Mutating a Minibinder Against the UPF0235 Protein trd_0618

The target is trd_0618, a bacterial protein of the UPF0235 family. Its site spans strands and loops rich in arginine, and the 78-residue minibinder faces it with helices 2 and 3.

Target sequence: MTFAPIDRAGPAVEFWVQVQPRAPRAEVAGSRRDALLVRVTAPPRDGEANEAVLRLLAETLHLPRGSIRIIAGTAQRRKRIRIDGLTSKELLERLAPILHRS

Starting binder: SFEQALYDAFDELMDEFFENNESATEGAEDDVEDRHHDAQVAIAKELGIPFEEYADVITRVTDDVLDRFYDAVDERYA

Predicted starting complex, target first:
């Protein structure tokens, strides 16, 4: 399986994230299977981890925090993310340095 | 070494996982991750290692063992 963001009208892009809580450092860290790997230092409580994920994605991608939402998996480590105003091509371009580090 | 102790803990965890016939149910990855994290903290404490200063080793090993978990589960349940 591979990481494959999906374009939506608007424009928007949707993709899976797998969250690793209680990590020693917060970072967007490449992909595993079909999901973008996101590490947060917060414990696996929904509110703390969720906000840390969204904030980290906004910072890493240089996007407005308000354009990024969790649309599924709020209580799970596997989360569906939607970014309004971005295409899958633009997402992959912004992630390229991270996805090529492995 | 700290790194080797982390791999040894994962090997023991996987032996227990399969000996107990734990299934690859939804949440199994999260459970393995949690068990290994508890081991990471315990081993770091035992060795007097500041957890945050070893972030690179912890991160690399965690990624590797979770990949190995998926491979082992896929092999067993293929």
């Amino acid at each position: 399986m591979t990481f494959a963001p999906i374009d939506r009208a608007g424009p928007a892009v949707e993709f899976w994230v797998q969250v690793q809580p209680r990590a020693p450092r917060a970072e967007v860290a490449g992909s595993r299977r079909d999901a973008l790997l996101v590490r947060v230092t917060a414990p696996p409580r929904d509110g703390e981890a969720n906000e840390a994920v969204l904030r980290l994605l906004a910072e890493t991608l240089h996007l407005p925090r308000g354009s990024i939402r969790i649309i599924a998996g709020t209580a799970q480590r596997r989360k569906r993310i939607r970014i309004d105003g971005l295409t899958s091509k633009e997402l992959l371009e912004r992630l390229a340095p991270i996805l090529h580090r492995s | 070494s700290f790194e080797q102790a982390l791999y040894d803990a994962f090997d023991e965890l996987m032996d227990e996982f399969f000996e107990n016939n734990e299934s690859a149910t939804e949440g199994a990855e999260d459970d393995v991750e949690d068990r290994h994290h508890d081991a990471q903290v315990a081993i770091a404490k035992e060795l007097g290692i500041p957890f945050e200063e070893y972030a690179d080793v912890i991160t690399r090993v965690t990624d590797d063992v979770l990949d190995r978990f998926y491979d082992a589960v896929d092999e067993r349940y293929a």

All structures and outcomes here are computed, not measured. Each round mutates the working design, the best so far, and mutations carry forward only where stated. Residues belong to the binder unless marked as the target's.

1. Glu33 to Gln neutralizes a helix 2 residue that forms a salt bridge with target Arg77. The variant and the working design are predicted to bind about equally. Gln33 rests against target Gln20 instead, perhaps offsetting the lost bridge.

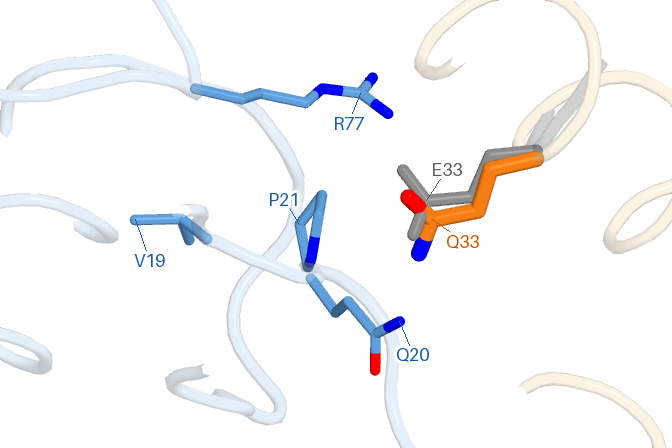
Glu33 to Gln, with the old side chain gray, the new one orange, and target residues including Gln20 and Arg77 blue. Throughout, dashed lines are the polar contacts of just the one model drawn; the text counts only contacts that most of the models share.

2. Ile43 to Leu alters a helix 2 position without steady target contact, while Leu66 to Tyr replaces a helix 3 residue touching target Arg32. The pair is a predicted gain for binding and enters the working design. Tyr66 reaches target Gln20, Tyr54 meets target Pro24, and Glu52 and Asp71 bridge to target Arg25 and Arg33, respectively, although Thr59 and Tyr70 lose some packing. Tyrosine's reach may help, but its effect cannot be separated from that of Leu43.

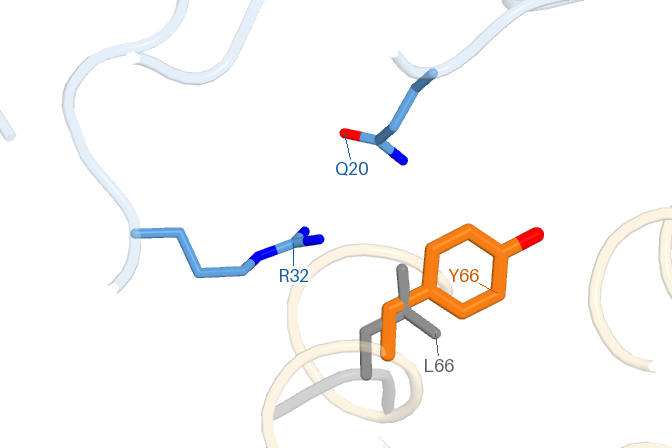
Leu66 to Tyr, with target Gln20 and Arg32.

3. His37 to Phe and Tyr66 to Ser change residues lying against target Arg22 and Gln20, respectively. Relative to the working design, the variant is expected to bind far worse. Phe37 keeps its partner, Ser66 hydrogen-bonds to target Arg32 instead, and the Asp71 bridge disappears. Losing the tyrosine ring is one plausible cause.

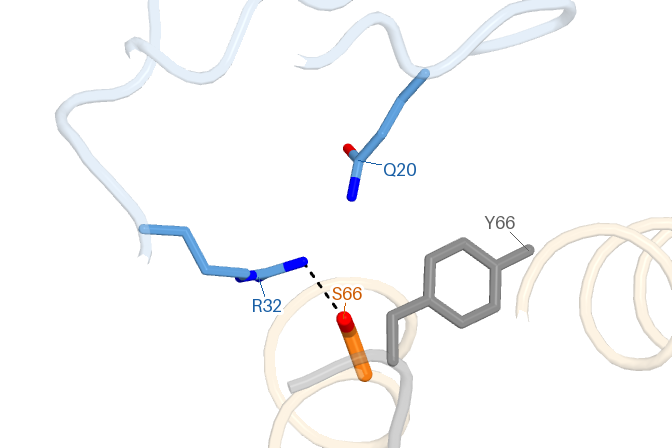
Tyr66 to Ser, with target Gln20 and Arg32.

4. Ile58 to Ser and Val73 to Ala shrink two helix 3 residues, of which only Ile58 steadily touches the target, at its Pro24. This variant is a weaker predicted binder than the working design. Ser58 loses that contact, though others form, including a bridge from Asp38 to target Arg22. Reduced hydrophobic packing at either position may outweigh them.

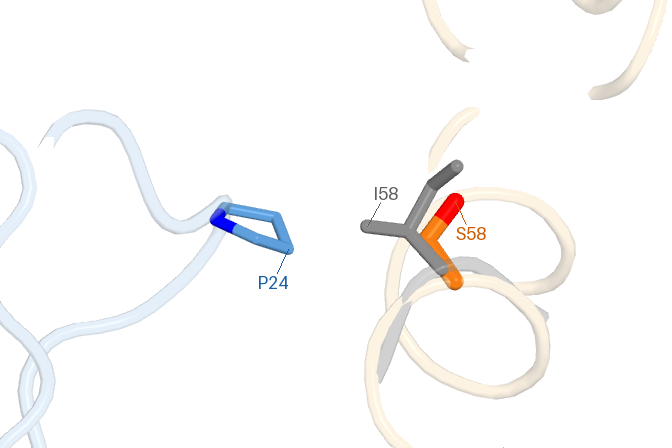
Ile58 to Ser, with target Pro24.

5. Glu26 to Ser replaces a helix 2 residue hydrogen-bonded to target Gln76, and Tyr66 to His changes the ring against target Gln20. Modelled association is strongly disfavored relative to the working design. No reliable binding arrangement emerges, so contacts cannot show which mutation is responsible.

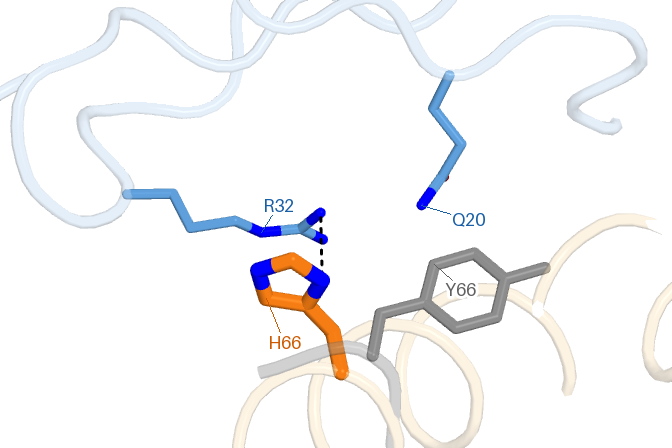
Tyr66 to His, with target Gln20 and Arg32.

6. Glu26 to Asp shortens the partner of target Gln76, while His36 to Phe alters a helix 2 residue with no stable target contact. Set against the working design, the variant is predicted to bind more weakly. Neither new residue engages the target. His37 hydrogen-bonds to the backbone of target Arg22, but the Glu52, Tyr54 and Asp71 contacts vanish, suggesting a shifted fit.

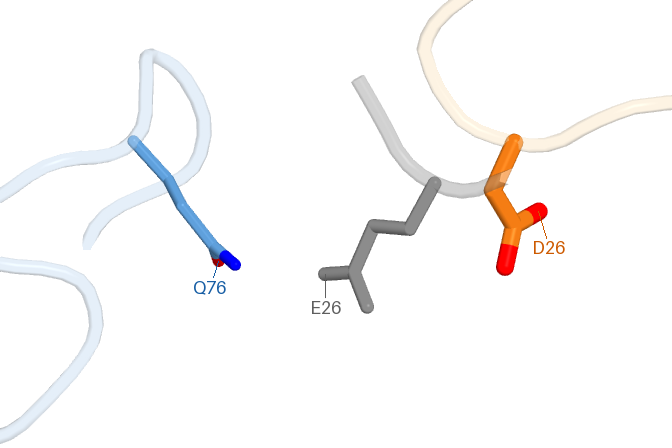
Glu26 to Asp, with target Gln76.

7. Glu33 to Asp shortens an acid bridged to target Arg77. The mutation is a large predicted loss for binding, and the binder cannot be placed with confidence. Since neutral glutamine is tolerated here, length seems to matter more than charge, whether for reach or because aspartate suits helices less well.

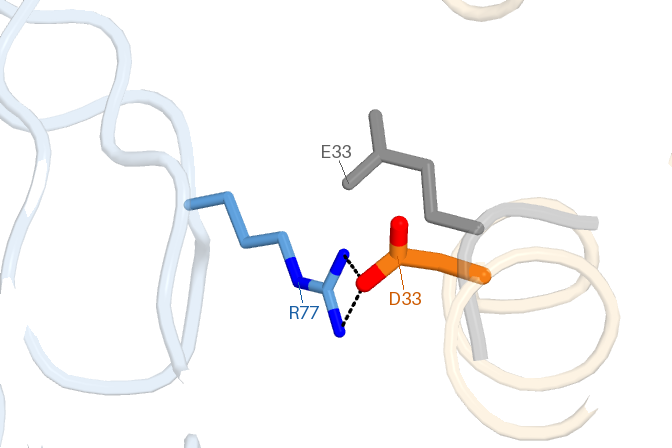
Glu33 to Asp, with target Arg77.

8. Asp30 to Glu lengthens another helix 2 partner of target Arg77, and Thr59 to Glu charges a helix 3 position grazing target Pro24, Glu27 and Arg39. Compared with the working design, the variant is expected to bind far worse. Its placement is uncertain, but a distorted salt bridge or repulsion from target Glu27 could contribute.

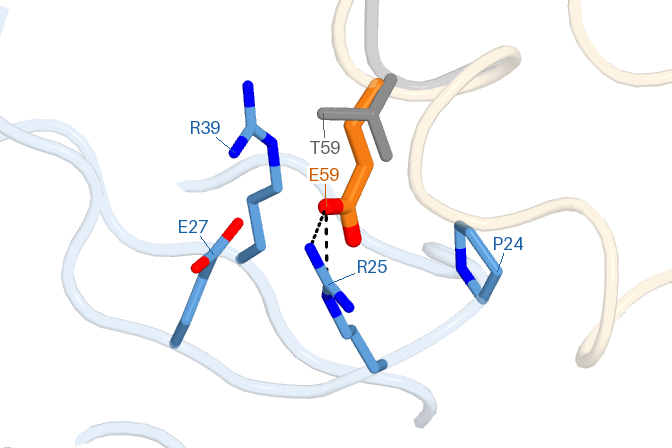
Thr59 to Glu, with target Pro24, Arg25, Glu27 and Arg39.

9. Ala55 to Asp changes a helix 3 residue nestled against target Pro24 and Arg25. The variant is a much weaker predicted binder, with no dependable docking. Despite the nearby arginine, this spot probably lacks room for a larger, charged group that prefers water.

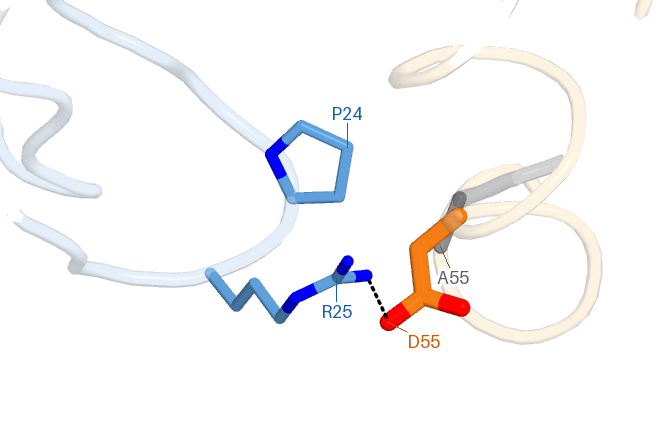
Ala55 to Asp, with target Pro24 and Arg25.

10. Glu26 to Gln removes the charge from the hydrogen-bond partner of target Gln76. Computed association is favored over the working design, and the mutation is kept. Gln26 has no lasting target contact, while Tyr70 regains target Arg33 and Asp71 loses it. These contacts do not readily explain the gain.

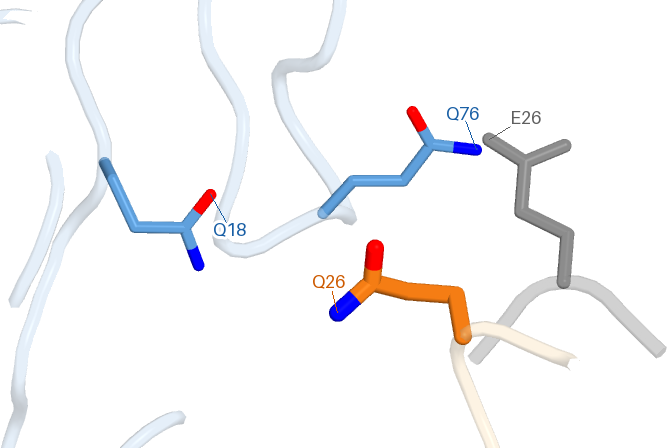
Glu26 to Gln, with target Gln18 and Gln76.

11. Glu29 to Arg reverses a helix 2 charge at the edge of target Arg33, and Glu52 to Asp shortens a helix 3 acid bridged to target Arg25. Versus the working design, predicted binding is far weaker. Neither new residue holds the target, and the Asp30 bridge and Tyr54 packing disappear, though Asp63 bridges to target Arg32. Charge repulsion and lost reach may both contribute.

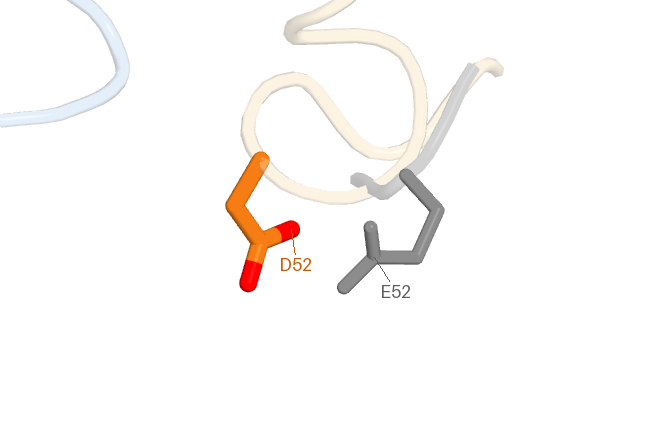
Glu52 to Asp, with the old binder laid onto the new pose and no target residue close enough to draw.

12. Asp30 to Pro replaces a residue that both packs against and bridges to target Arg77. This is a heavy loss for modelled binding, leaving no trustworthy complex. Proline removes the charge and cannot donate a backbone hydrogen bond, so it may also disturb helix 2.

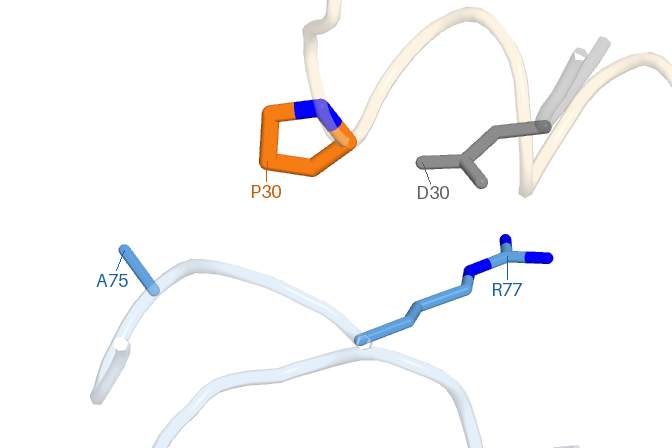
Asp30 to Pro, laid onto the earlier design's pose, with target Ala75 and Arg77.

13. Asp38 to Tyr changes a helix 2 residue currently without a steady target partner, and Tyr66 to Met removes the ring against target Gln20. Relative to the working design, the variant is expected to bind much worse. Tyr38 hydrogen-bonds to target Arg22, but Met66 only brushes target Arg32, and the Glu52 and Tyr54 contacts are lost. This again suggests a role for Tyr66, without isolating it.

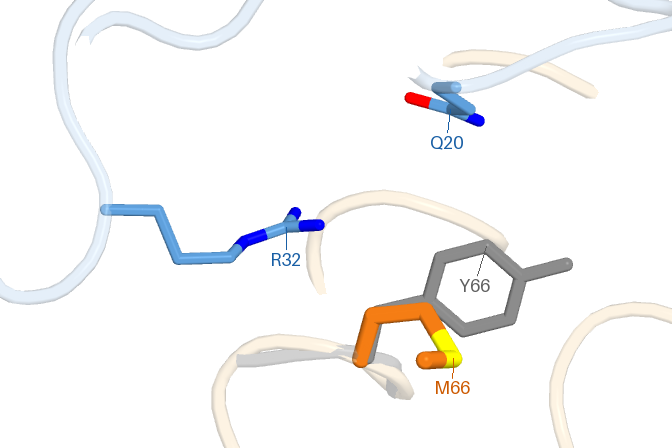
Tyr66 to Met, with target Gln20 and Arg32.

14. His36 to Phe, outside the contact surface, accompanies Ile58 to Ser, which trims a side chain against target Pro24. The variant is a stronger predicted binder and becomes the working design. Phe36 stays clear and Ser58 skims the proline, while Asp38 bridges to target Arg22 and Tyr66 adds target Arg32, perhaps reflecting a better seating. Both mutations appear earlier in losing pairs, so their companions or background apparently matter.

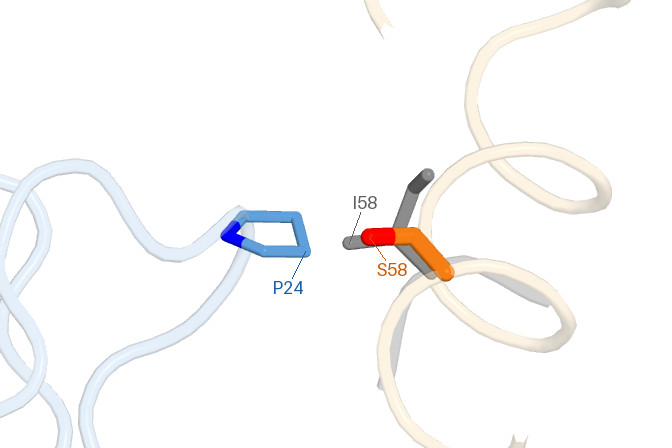
Ile58 to Ser, with target Pro24.

15. Gln26 to Leu alters a residue lightly touching target Gln76 and Arg78, and Asp67 to Trp replaces a helix 3 acid bridged to target Arg32. Predicted association is strongly disfavored relative to the working design. Leu26 makes no steady contact, Trp67 lies against target Arg32, and Tyr66 and Tyr70 lose arginine contacts. Trading charge for bulk probably disrupts this patch.

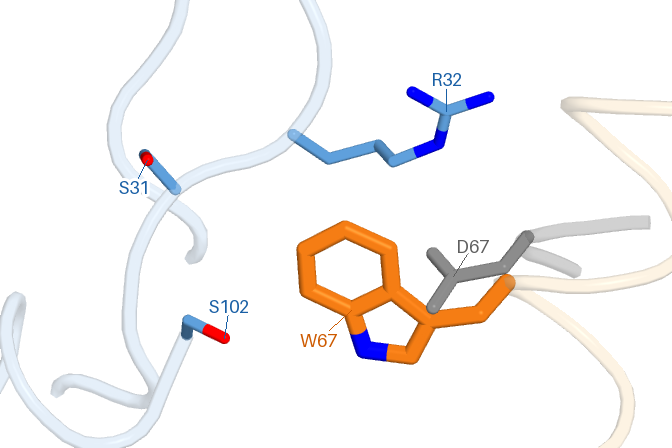
Asp67 to Trp, with target Ser31, Arg32 and Ser102.

16. Asp34 to Glu lengthens the helix 2 acid bridging target Arg22 and Arg77, while Tyr54 to Ala removes a helix 3 ring from target Pro24. Against the working design, the variant is predicted to bind far more weakly. No convincing pose emerges; altered bridge geometry, lost packing or both could be responsible.

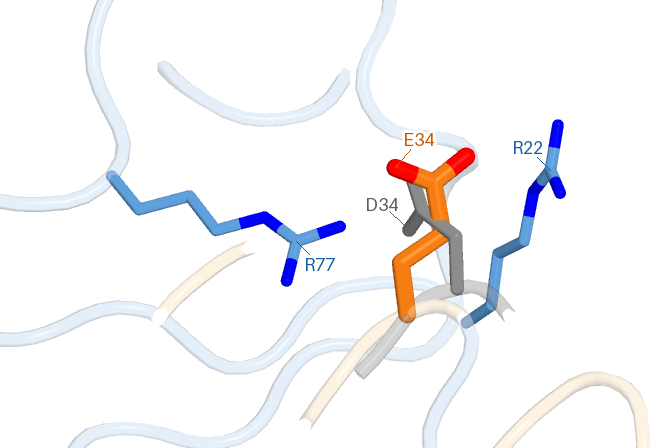
Asp34 to Glu, with target Arg22 and Arg77.

17. Gln26 to Thr changes the residue grazing target Gln76 and Arg78, and Tyr70 to Trp enlarges a helix 3 ring against target Arg32 and Arg33. The pair is a large predicted loss for binding. Thr26 has no steady partner, yet Trp70 retains both arginines, so the contacts leave the size of the loss unexplained.

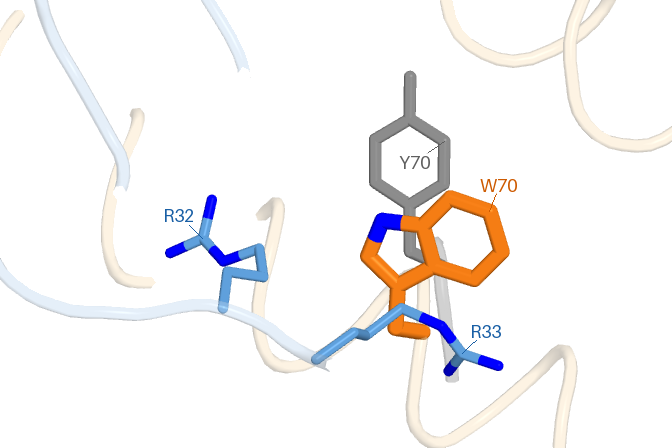
Tyr70 to Trp, with target Arg32 and Arg33.

The best design comes from round 14 and is predicted to bind far better than the start. It carries Glu26 to Gln, His36 to Phe, Ile43 to Leu, Ile58 to Ser and Leu66 to Tyr.

Final binder: SFEQALYDAFDELMDEFFENNESATQGAEDDVEDRFHDAQVALAKELGIPFEEYADVSTRVTDDVYDRFYDAVDERYA

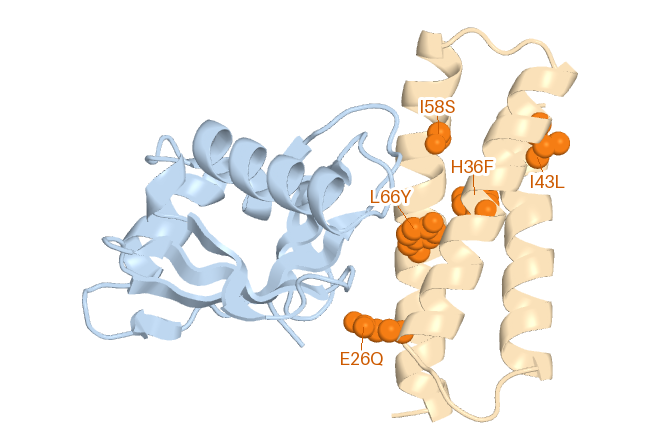
The final complex, with the target pale blue, the binder pale orange and the mutated side chains as orange spheres.

The predictions favor a binder that meets this target's arginines with well-placed acids. On helix 2, Asp30, Glu33 and Asp34 engage target Arg77, while Asp34 and Asp38 engage target Arg22. On helix 3, Glu52 and Asp56 meet target Arg25, Asp63 meets target Arg32 and Arg39, Asp67 meets target Arg32, and Asp74 meets target Arg33. Packing completes the interface: His37 rests on target Arg22, Phe51, Tyr54 and a small Ala55 surround target Pro24, and Tyr66 and Tyr70 together cover target Gln20, Arg32 and Arg33.

Single mutations give the firmest guidance, favoring glutamine at binder position 26, tolerating it at 33, and disfavoring aspartate at 33 or 55 and proline at 30. Paired mutations argue more tentatively against resizing the bridging acids, replacing them with bulky rings, adding positive charge near the arginines, or exchanging the interface tyrosines.